Biochemist: The target is the biofilm protein TabA, from the Klebsiella/Raoultella group.

Target sequence: MLIASLDNVSEDIKPLTEILNHPDLALSALINTPPGKYSVQGQEWFYIVSEGETKPGTGHYPEFHQRYGDIQLVISGTETIYFRTTPPDAEEYRTPPAATDLYFLEHSPTNGSVVLNQGEFIVFYPGEIHKPMCHTAGRANSVKKLVVKFPYPRQE

Starting minibinder: QRRRANYTEAELDVRANNLVYARTSPGYSLREVAALLYNQLATRAEQDQVVERIVDQLADDPAQFEDDGGEVDLSNPEIRAIFDRLLALYRARQ

Here is the predicted structure of the unmutated complex.
Amino acid sequence: MLIASLDNVSEDIKPLTEILNHPDLALSALINTPPGKYSVQGQEWFYIVSEGETKPGTGHYPEFHQRYGDIQLVISGTETIYFRTTPPDAEEYRTPPAATDLYFLEHSPTNGSVVLNQGEFIVFYPGEIHKPMCHTAGRANSVKKLVVKFPYPRQE
Amino acid sequence: QRRRANYTEAELDVRANNLVYARTSPGYSLREVAALLYNQLATRAEQDQVVERIVDQLADDPAQFEDDGGEVDLSNPEIRAIFDRLLALYRARQ
Repeated sequence: MLIASLDNVSEDIKPLTEILNHPDLALSALINTPPGKYSVQGQEWFYIVSEGETKPGTGHYPEFHQRYGDIQLVISGTETIYFRTTPPDAEEYRTPPAATDLYFLEHSPTNGSVVLNQGEFIVFYPGEIHKPMCHTAGRANSVKKLVVKFPYPRQE
Repeated sequence: QRRRANYTEAELDVRANNLVYARTSPGYSLREVAALLYNQLATRAEQDQVVERIVDQLADDPAQFEDDGGEVDLSNPEIRAIFDRLLALYRARQ
């Protein structure tokens, strides 16, 4: 996983930098983008813009994906995302999918968190466990956010 | 099959929250939400409690109750019943 801001994106993540530099994903464009699912011509990645209210950290189950990685970026508001630094174990990988490429872990503790403000993002690669849309400092927040789904080739 | 019944109220709340997030992140259709309910909740009583929670959270957004299609085939009568209950309860709240 990688935590960064649009103001400081390293060249070391070059494939993701190319995605984040797409004109549709400029923060000024995202502010005016309605909630929805968007395809990008000629690209295998797609993105989702959503608006919603955060819940307490006990109000969501952690999740992971097996096919796509996520770029999760806050367009407006403040979001806390809890995460786990260890991969799913063999039993967790056998969890039946809840939907296309979505796996909930009802009994998995998280051991880290990040607070994201406008223009800040976290990258979750396939297998990285996360619990998004949680309260920051115990307060409900209205959040507009971007999720980019990108295919991620496995590394040796 | 794994047990998918006898949830506490708090567990039903968390399931509803996750399904609302899946629905409002528009990668998942209303048909997929109905299929998720069916696959997670074995009893009609618990399915209906989660349907009620979902509708309560989304009732102010009519777009969330459009049939936007998808891969889920509503020929399964139990999934169709959940899908119809989501729409019927939404309409009753209007």

Structural biologist: Every structure and outcome we discuss is a computational prediction, not a measurement.

Biochemist: What does p.Glu32Asp do to the binder?

Structural biologist: Glu32, on helix 2, only grazes the target's Thr100. The mutant ranks worse than the start, and the model cannot place it reliably. Aspartate keeps the charge on a shorter side chain, so reach may matter, but so faint a contact explains little.

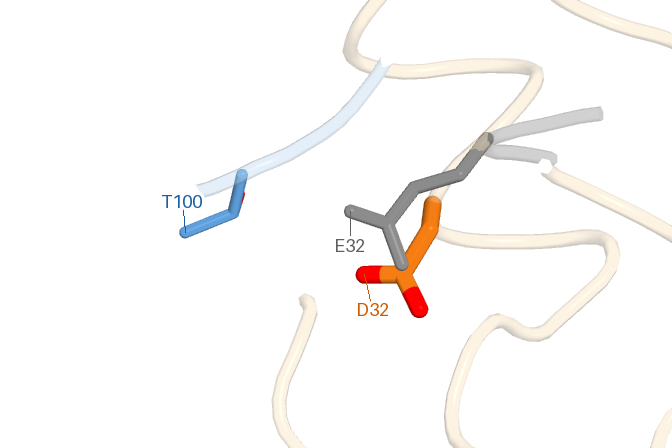
The p.Glu32Asp swap beside target Thr100, with the old side chain gray, the new one orange and the target blue. Each close-up shows one of several predicted models, with close polar atoms joined by dashes; the discussion ignores those that don't recur across predictions.

Biochemist: How about p.Tyr28Gln?

Structural biologist: Tyr28 sits in a binder loop, against the target's Ala99 and Leu102. Predicted binding is weaker, with no dependable pose. Glutamine probably cannot replace the broad surface that an aromatic ring offers those nonpolar residues.

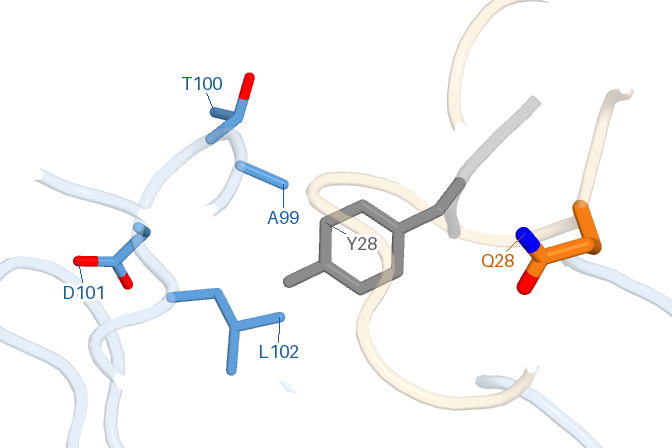
The p.Tyr28Gln mutant laid onto the earlier design's pose, with target Ala99, Thr100, Asp101 and Leu102.

Biochemist: And p.Ser25Asp?

Structural biologist: Ser25, on helix 1, brushes the target's strand residues Ile48 and Ser50. This mutant is less likely to bind, by the model, and its placement is uncertain. A larger, charged side chain may be hard to accommodate against that surface.

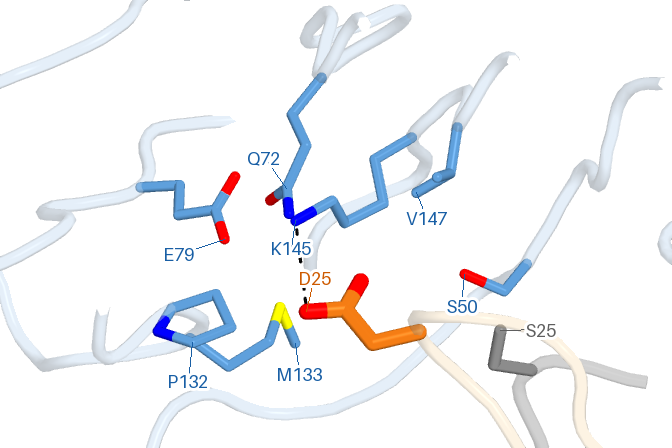
The p.Ser25Asp swap among target residues including Ser50, Gln72, Glu79 and Lys145.

Biochemist: What happens with p.Asn18Phe?

Structural biologist: Asn18, also on helix 1, nestles against the target's His60, Tyr61 and Phe104, hydrogen bonding to His60 and the backbone of Tyr61. The mutant ranks far worse and has no trustworthy pose. Phenylalanine cannot make those hydrogen bonds, and its ring may crowd the site.

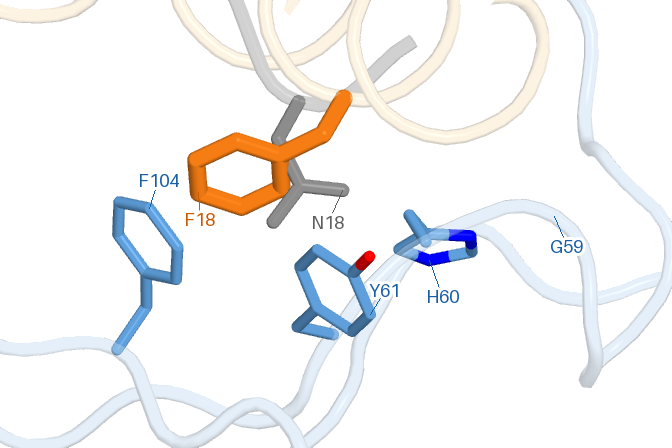
The p.Asn18Phe swap with target Gly59, His60, Tyr61 and Phe104.

Biochemist: What about p.Val51Leu?

Structural biologist: Val51, on helix 3, has no consistent contact with the target. Predicted binding is essentially unchanged. Leucine finds no steady partner either, which probably explains the indifference. The start remains the best design so far.

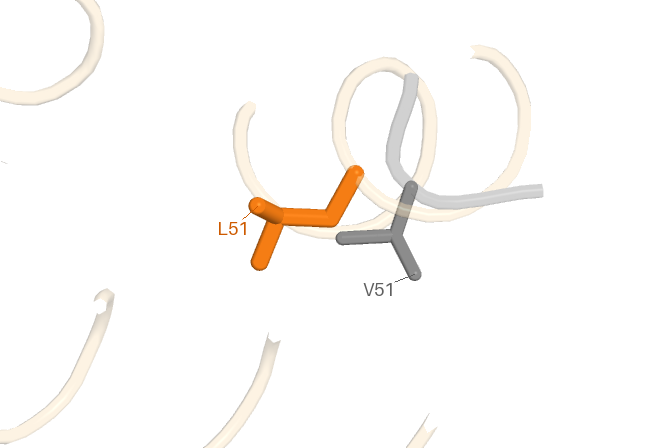
The p.Val51Leu swap, with no target residue near enough to draw.

Biochemist: How does p.Asn17Arg fare?

Structural biologist: Asn17, on helix 1, rests against the target's Lys55 and hydrogen bonds to the backbone of Gly59. The swap is predicted to destabilize the complex greatly, and no convincing arrangement emerges. Arginine is probably too long to keep that bond, and it could bring positive charge close to Lys55.

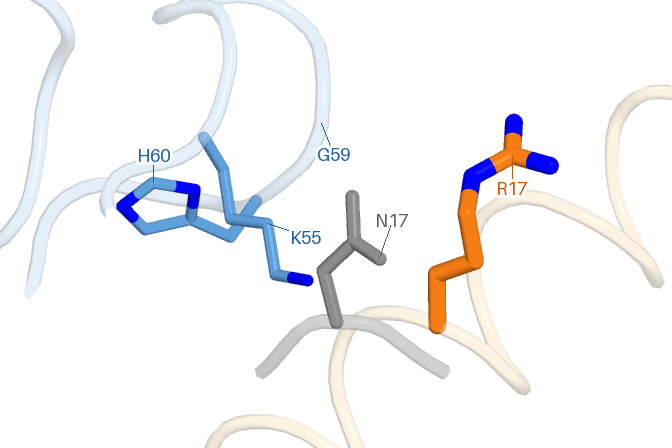
The p.Asn17Arg swap with target Lys55, Gly59 and His60.

Biochemist: What does p.Asn18Gln do?

Structural biologist: It replaces the asparagine that bonds to the target's His60 and Tyr61 with a longer amide. The modelled interface deteriorates, leaving the pose uncertain. Since the chemical group is the same, I infer that its distance from the helix matters in this design.

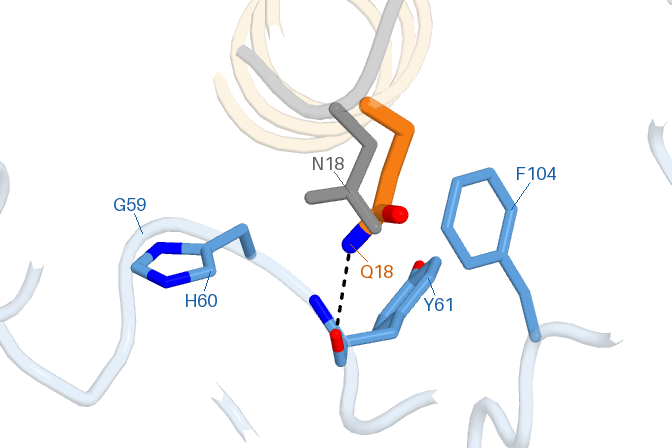
The p.Asn18Gln swap with target Gly59, His60, Tyr61 and Phe104.

Biochemist: And p.Asn18Tyr?

Structural biologist: Again we begin with Asn18 tucked against the target's His60, Tyr61 and Phe104. The mutant ranks worse and cannot be positioned with confidence. Tyrosine can hydrogen bond, but only at the far end of a bulky ring, probably out of place for asparagine's partners.

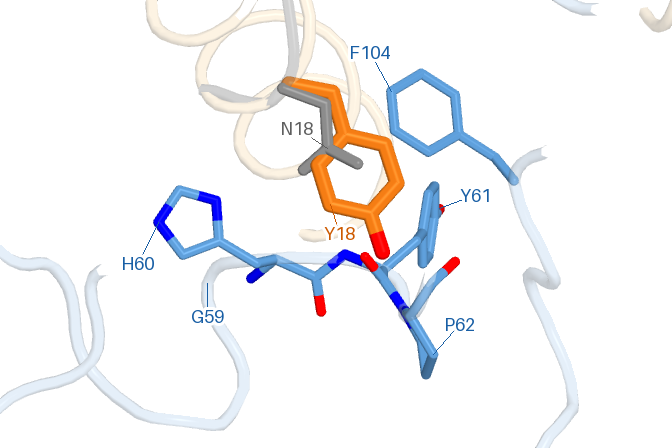
The p.Asn18Tyr mutant laid onto the earlier design's pose, with target Gly59, His60, Tyr61, Pro62 and Phe104.

Biochemist: What happens with p.Arg15Ile?

Structural biologist: Arg15, on helix 1, lies against the target's Tyr61 and forms a salt bridge with its Glu106. Predicted binding is far stronger, and this becomes the best design so far. Ile15 keeps the Tyr61 contact, while binder Tyr7 now touches and hydrogen bonds to Glu106, and binder Leu19 meets target Phe104. The binder loses the bond from Asn18 to target His60 and the contact from Leu36 to target Ala98. A compact hydrophobic side chain may suit the Tyr61 ring while leaving Glu106 free for another partner.

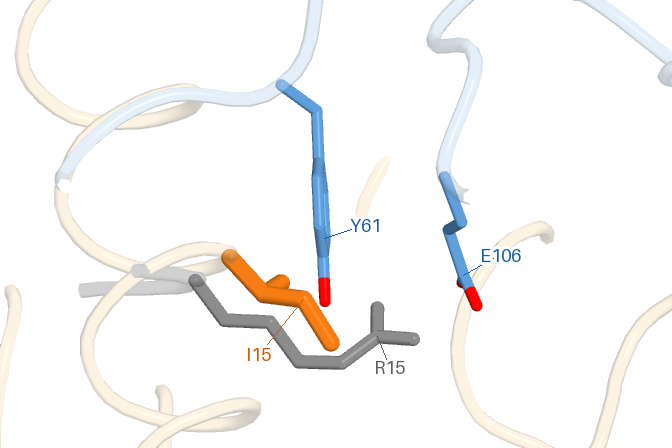
The p.Arg15Ile swap with target Tyr61 and Glu106.

Biochemist: With Ile15 carried forward, what does p.Asn18Phe do?

Structural biologist: Here Asn18 still contacts the target's His60, Tyr61 and Phe104, and bonds to the Tyr61 backbone. The mutant is much less likely to bind, by the model, and lacks a reliable pose. As before, added bulk and lost hydrogen bonding are plausible causes.

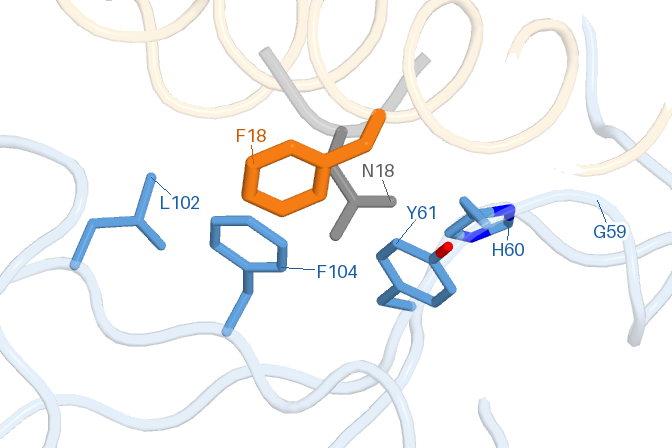
The p.Asn18Phe swap with target Gly59, His60, Tyr61, Leu102 and Phe104.

Biochemist: How about p.Gln1Phe?

Structural biologist: Gln1, in the binder's opening loop, touches target Glu106, and its backbone hydrogen bonds to target Thr95. The ranking hardly moves, so Gln1 stays. Phe1 lies against the target's Pro96 and Tyr103 instead. Elsewhere, binder Tyr21, Tyr28 and Asn39 gain contacts with target Gln72, Asp101 and Ala98, respectively, while binder Tyr7 loses its packing against Glu106. These rearrangements apparently bring no net benefit.

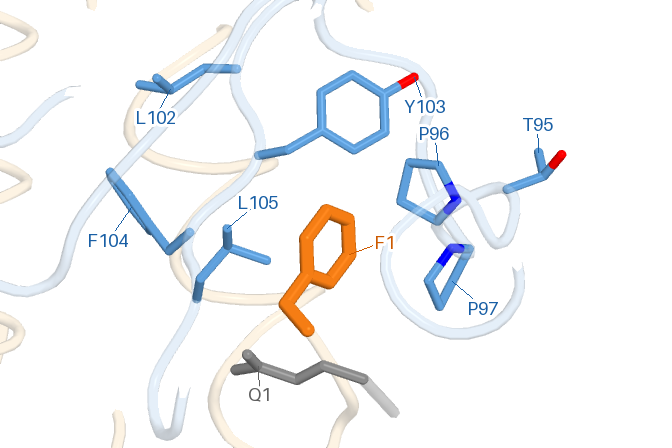
The p.Gln1Phe swap near target residues including Thr95, Pro96 and Tyr103.

Biochemist: And p.Asn18Val?

Structural biologist: This removes the amide that bonds to the target's Tyr61 backbone beside His60 and Phe104. The modelled interface deteriorates sharply, with no credible pose. Valine is small, so bulk alone cannot explain this position's sensitivity. The design seems to depend on that hydrogen bond at this stage.

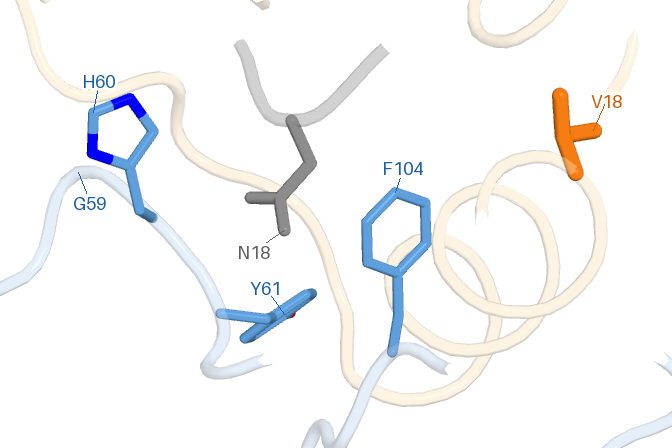
The p.Asn18Val mutant laid onto the earlier design's pose, with target Gly59, His60, Tyr61 and Phe104.

Biochemist: What about p.Pro26Glu?

Structural biologist: Pro26, at the end of helix 1, makes only glancing contact with the target's Ile48 and Lys149. The swap is predicted to stabilize the complex greatly, giving a new best design so far. Glu26 lies along Lys149, forms a salt bridge with it and hydrogen bonds to target His65. Binder Tyr21 gains a hydrogen bond to target Gln72, and binder Arg3 and Tyr28 meet target Pro97 and Asp101, respectively, while binder Glu32 leaves Thr100. The target's Glu63 and Asp70 are close to the new negative charge, but the favorable pairings presumably outweigh that repulsion.

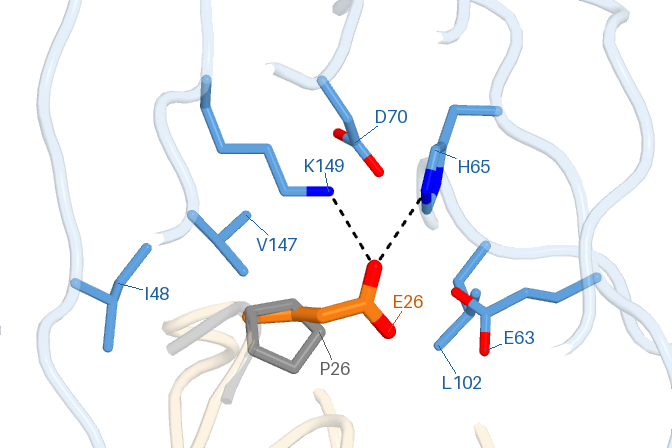
The p.Pro26Glu swap among target residues including Glu63, His65, Asp70 and Lys149.

Biochemist: With Ile15 and Glu26 in place, how does p.Ile79Met fare?

Structural biologist: Ile79, on helix 4, just reaches the target's Ala98. The mutant ranks about the same and is not kept. Methionine settles more fully against Ala98, but an alanine at the margin probably offers little surface to bury.

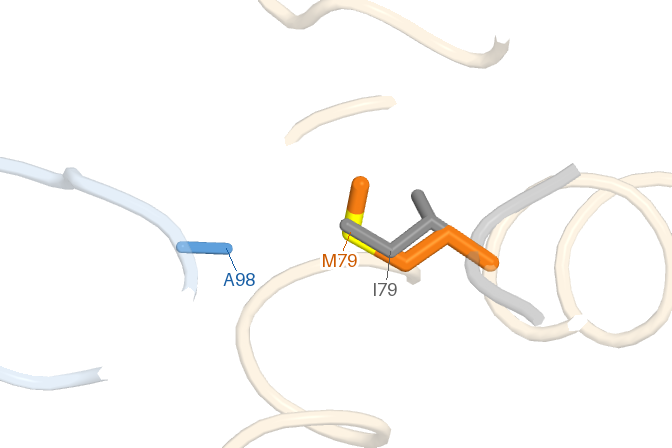
The p.Ile79Met swap beside target Ala98.

Biochemist: What does p.Leu19Met do?

Structural biologist: Leu19, on helix 1, leans on the target's Phe104. Predicted binding holds steady, and leucine stays. Met19 touches the same ring, although binder Asn18 loses its packing against target His60. Either hydrophobic side chain seems adequate here.

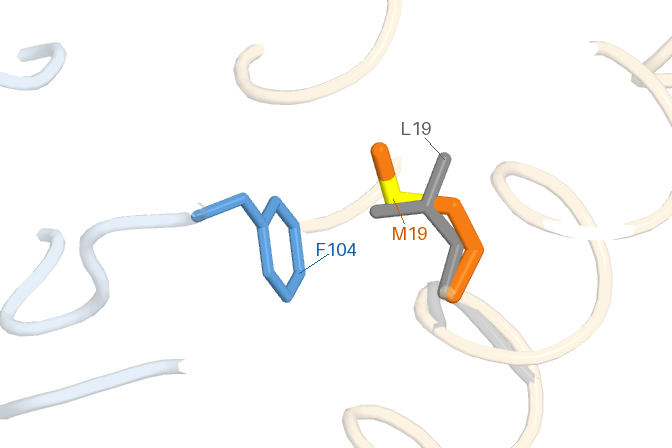
The p.Leu19Met swap beside target Phe104.

Biochemist: What happens with p.Asn18Val in this design?

Structural biologist: Asn18 again sits against the target's His60, Tyr61 and Phe104, bonded to the Tyr61 backbone. This time the mutant is about as likely to bind, by the model, though it is not carried forward. Val18 touches Tyr61 and Phe104 without the hydrogen bond. Binder Glu32 and Gln40 gain contacts with target Thr100 and Phe104, while binder Arg3, Ile15 and Leu19 lose theirs with Pro97, Tyr61 and Phe104. Only Glu26 distinguishes this mutant from the earlier valine one, so anchoring there may make the bond dispensable.

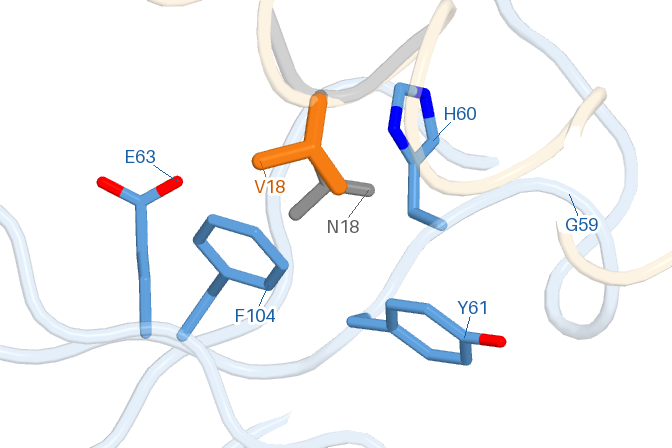
The p.Asn18Val swap with target Gly59, His60, Tyr61, Glu63 and Phe104.

Biochemist: How about p.Glu11Trp?

Structural biologist: Glu11, on helix 1, skims the target's Tyr61. Predicted binding is weaker. Trp11 lies against the target's Tyr61 and His107, and binder Asn18 regains its bond to His60. However, binder Tyr28 loses its hydrogen bond to target His65 and its packing against Asp101, and binder Arg3 leaves Pro97. The large ring may shift the binder, gaining local contact at the expense of distant ones.

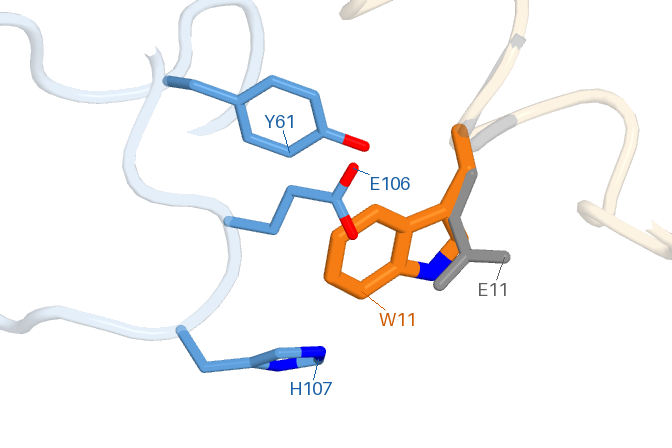
The p.Glu11Trp swap with target Tyr61, Glu106 and His107.

Biochemist: Which design is best overall?

Structural biologist: The one carrying p.Arg15Ile and p.Pro26Glu. It ranks far better than the start, and its interface is predicted with confidence.

Its sequence: QRRRANYTEAELDVIANNLVYARTSEGYSLREVAALLYNQLATRAEQDQVVERIVDQLADDPAQFEDDGGEVDLSNPEIRAIFDRLLALYRARQ

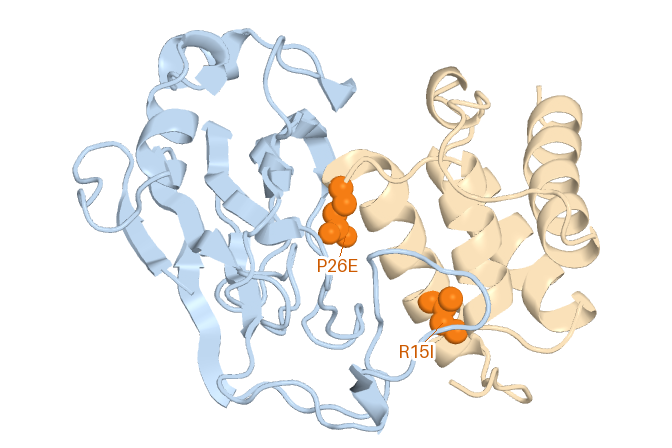
The whole final complex, with the target pale blue, the binder pale orange and the side chains changed by p.Arg15Ile and p.Pro26Glu as orange spheres.

Biochemist: So what does this target want from a binder?

Structural biologist: The predictions favor an interface built around helix 1. Hydrophobic binder residues, Val14, Ile15 and leucine or methionine at 19, cover the target's Tyr61 and Phe104 region. The short amides of binder Asn17 and Asn18 bond to the target backbone at Gly59 and Tyr61. Further along the helix, Tyr21 bonds to target Gln72 and Lys145, a small Ser25 to target Ser50, and an acidic Glu26 to target His65 and Lys149. Beyond it, the binder's aromatic Tyr28 and helix 2 hold the target loop running from Pro96 to Glu106.

The predictions argue against arginine at binder positions 15 and 17, aspartate at 25 and 32, glutamine at 28, tryptophan at 11, and glutamine or aromatic rings at 18. Valine at 18 is tolerated only with Glu26 present, so each preference should be weighed in the context of the whole interface.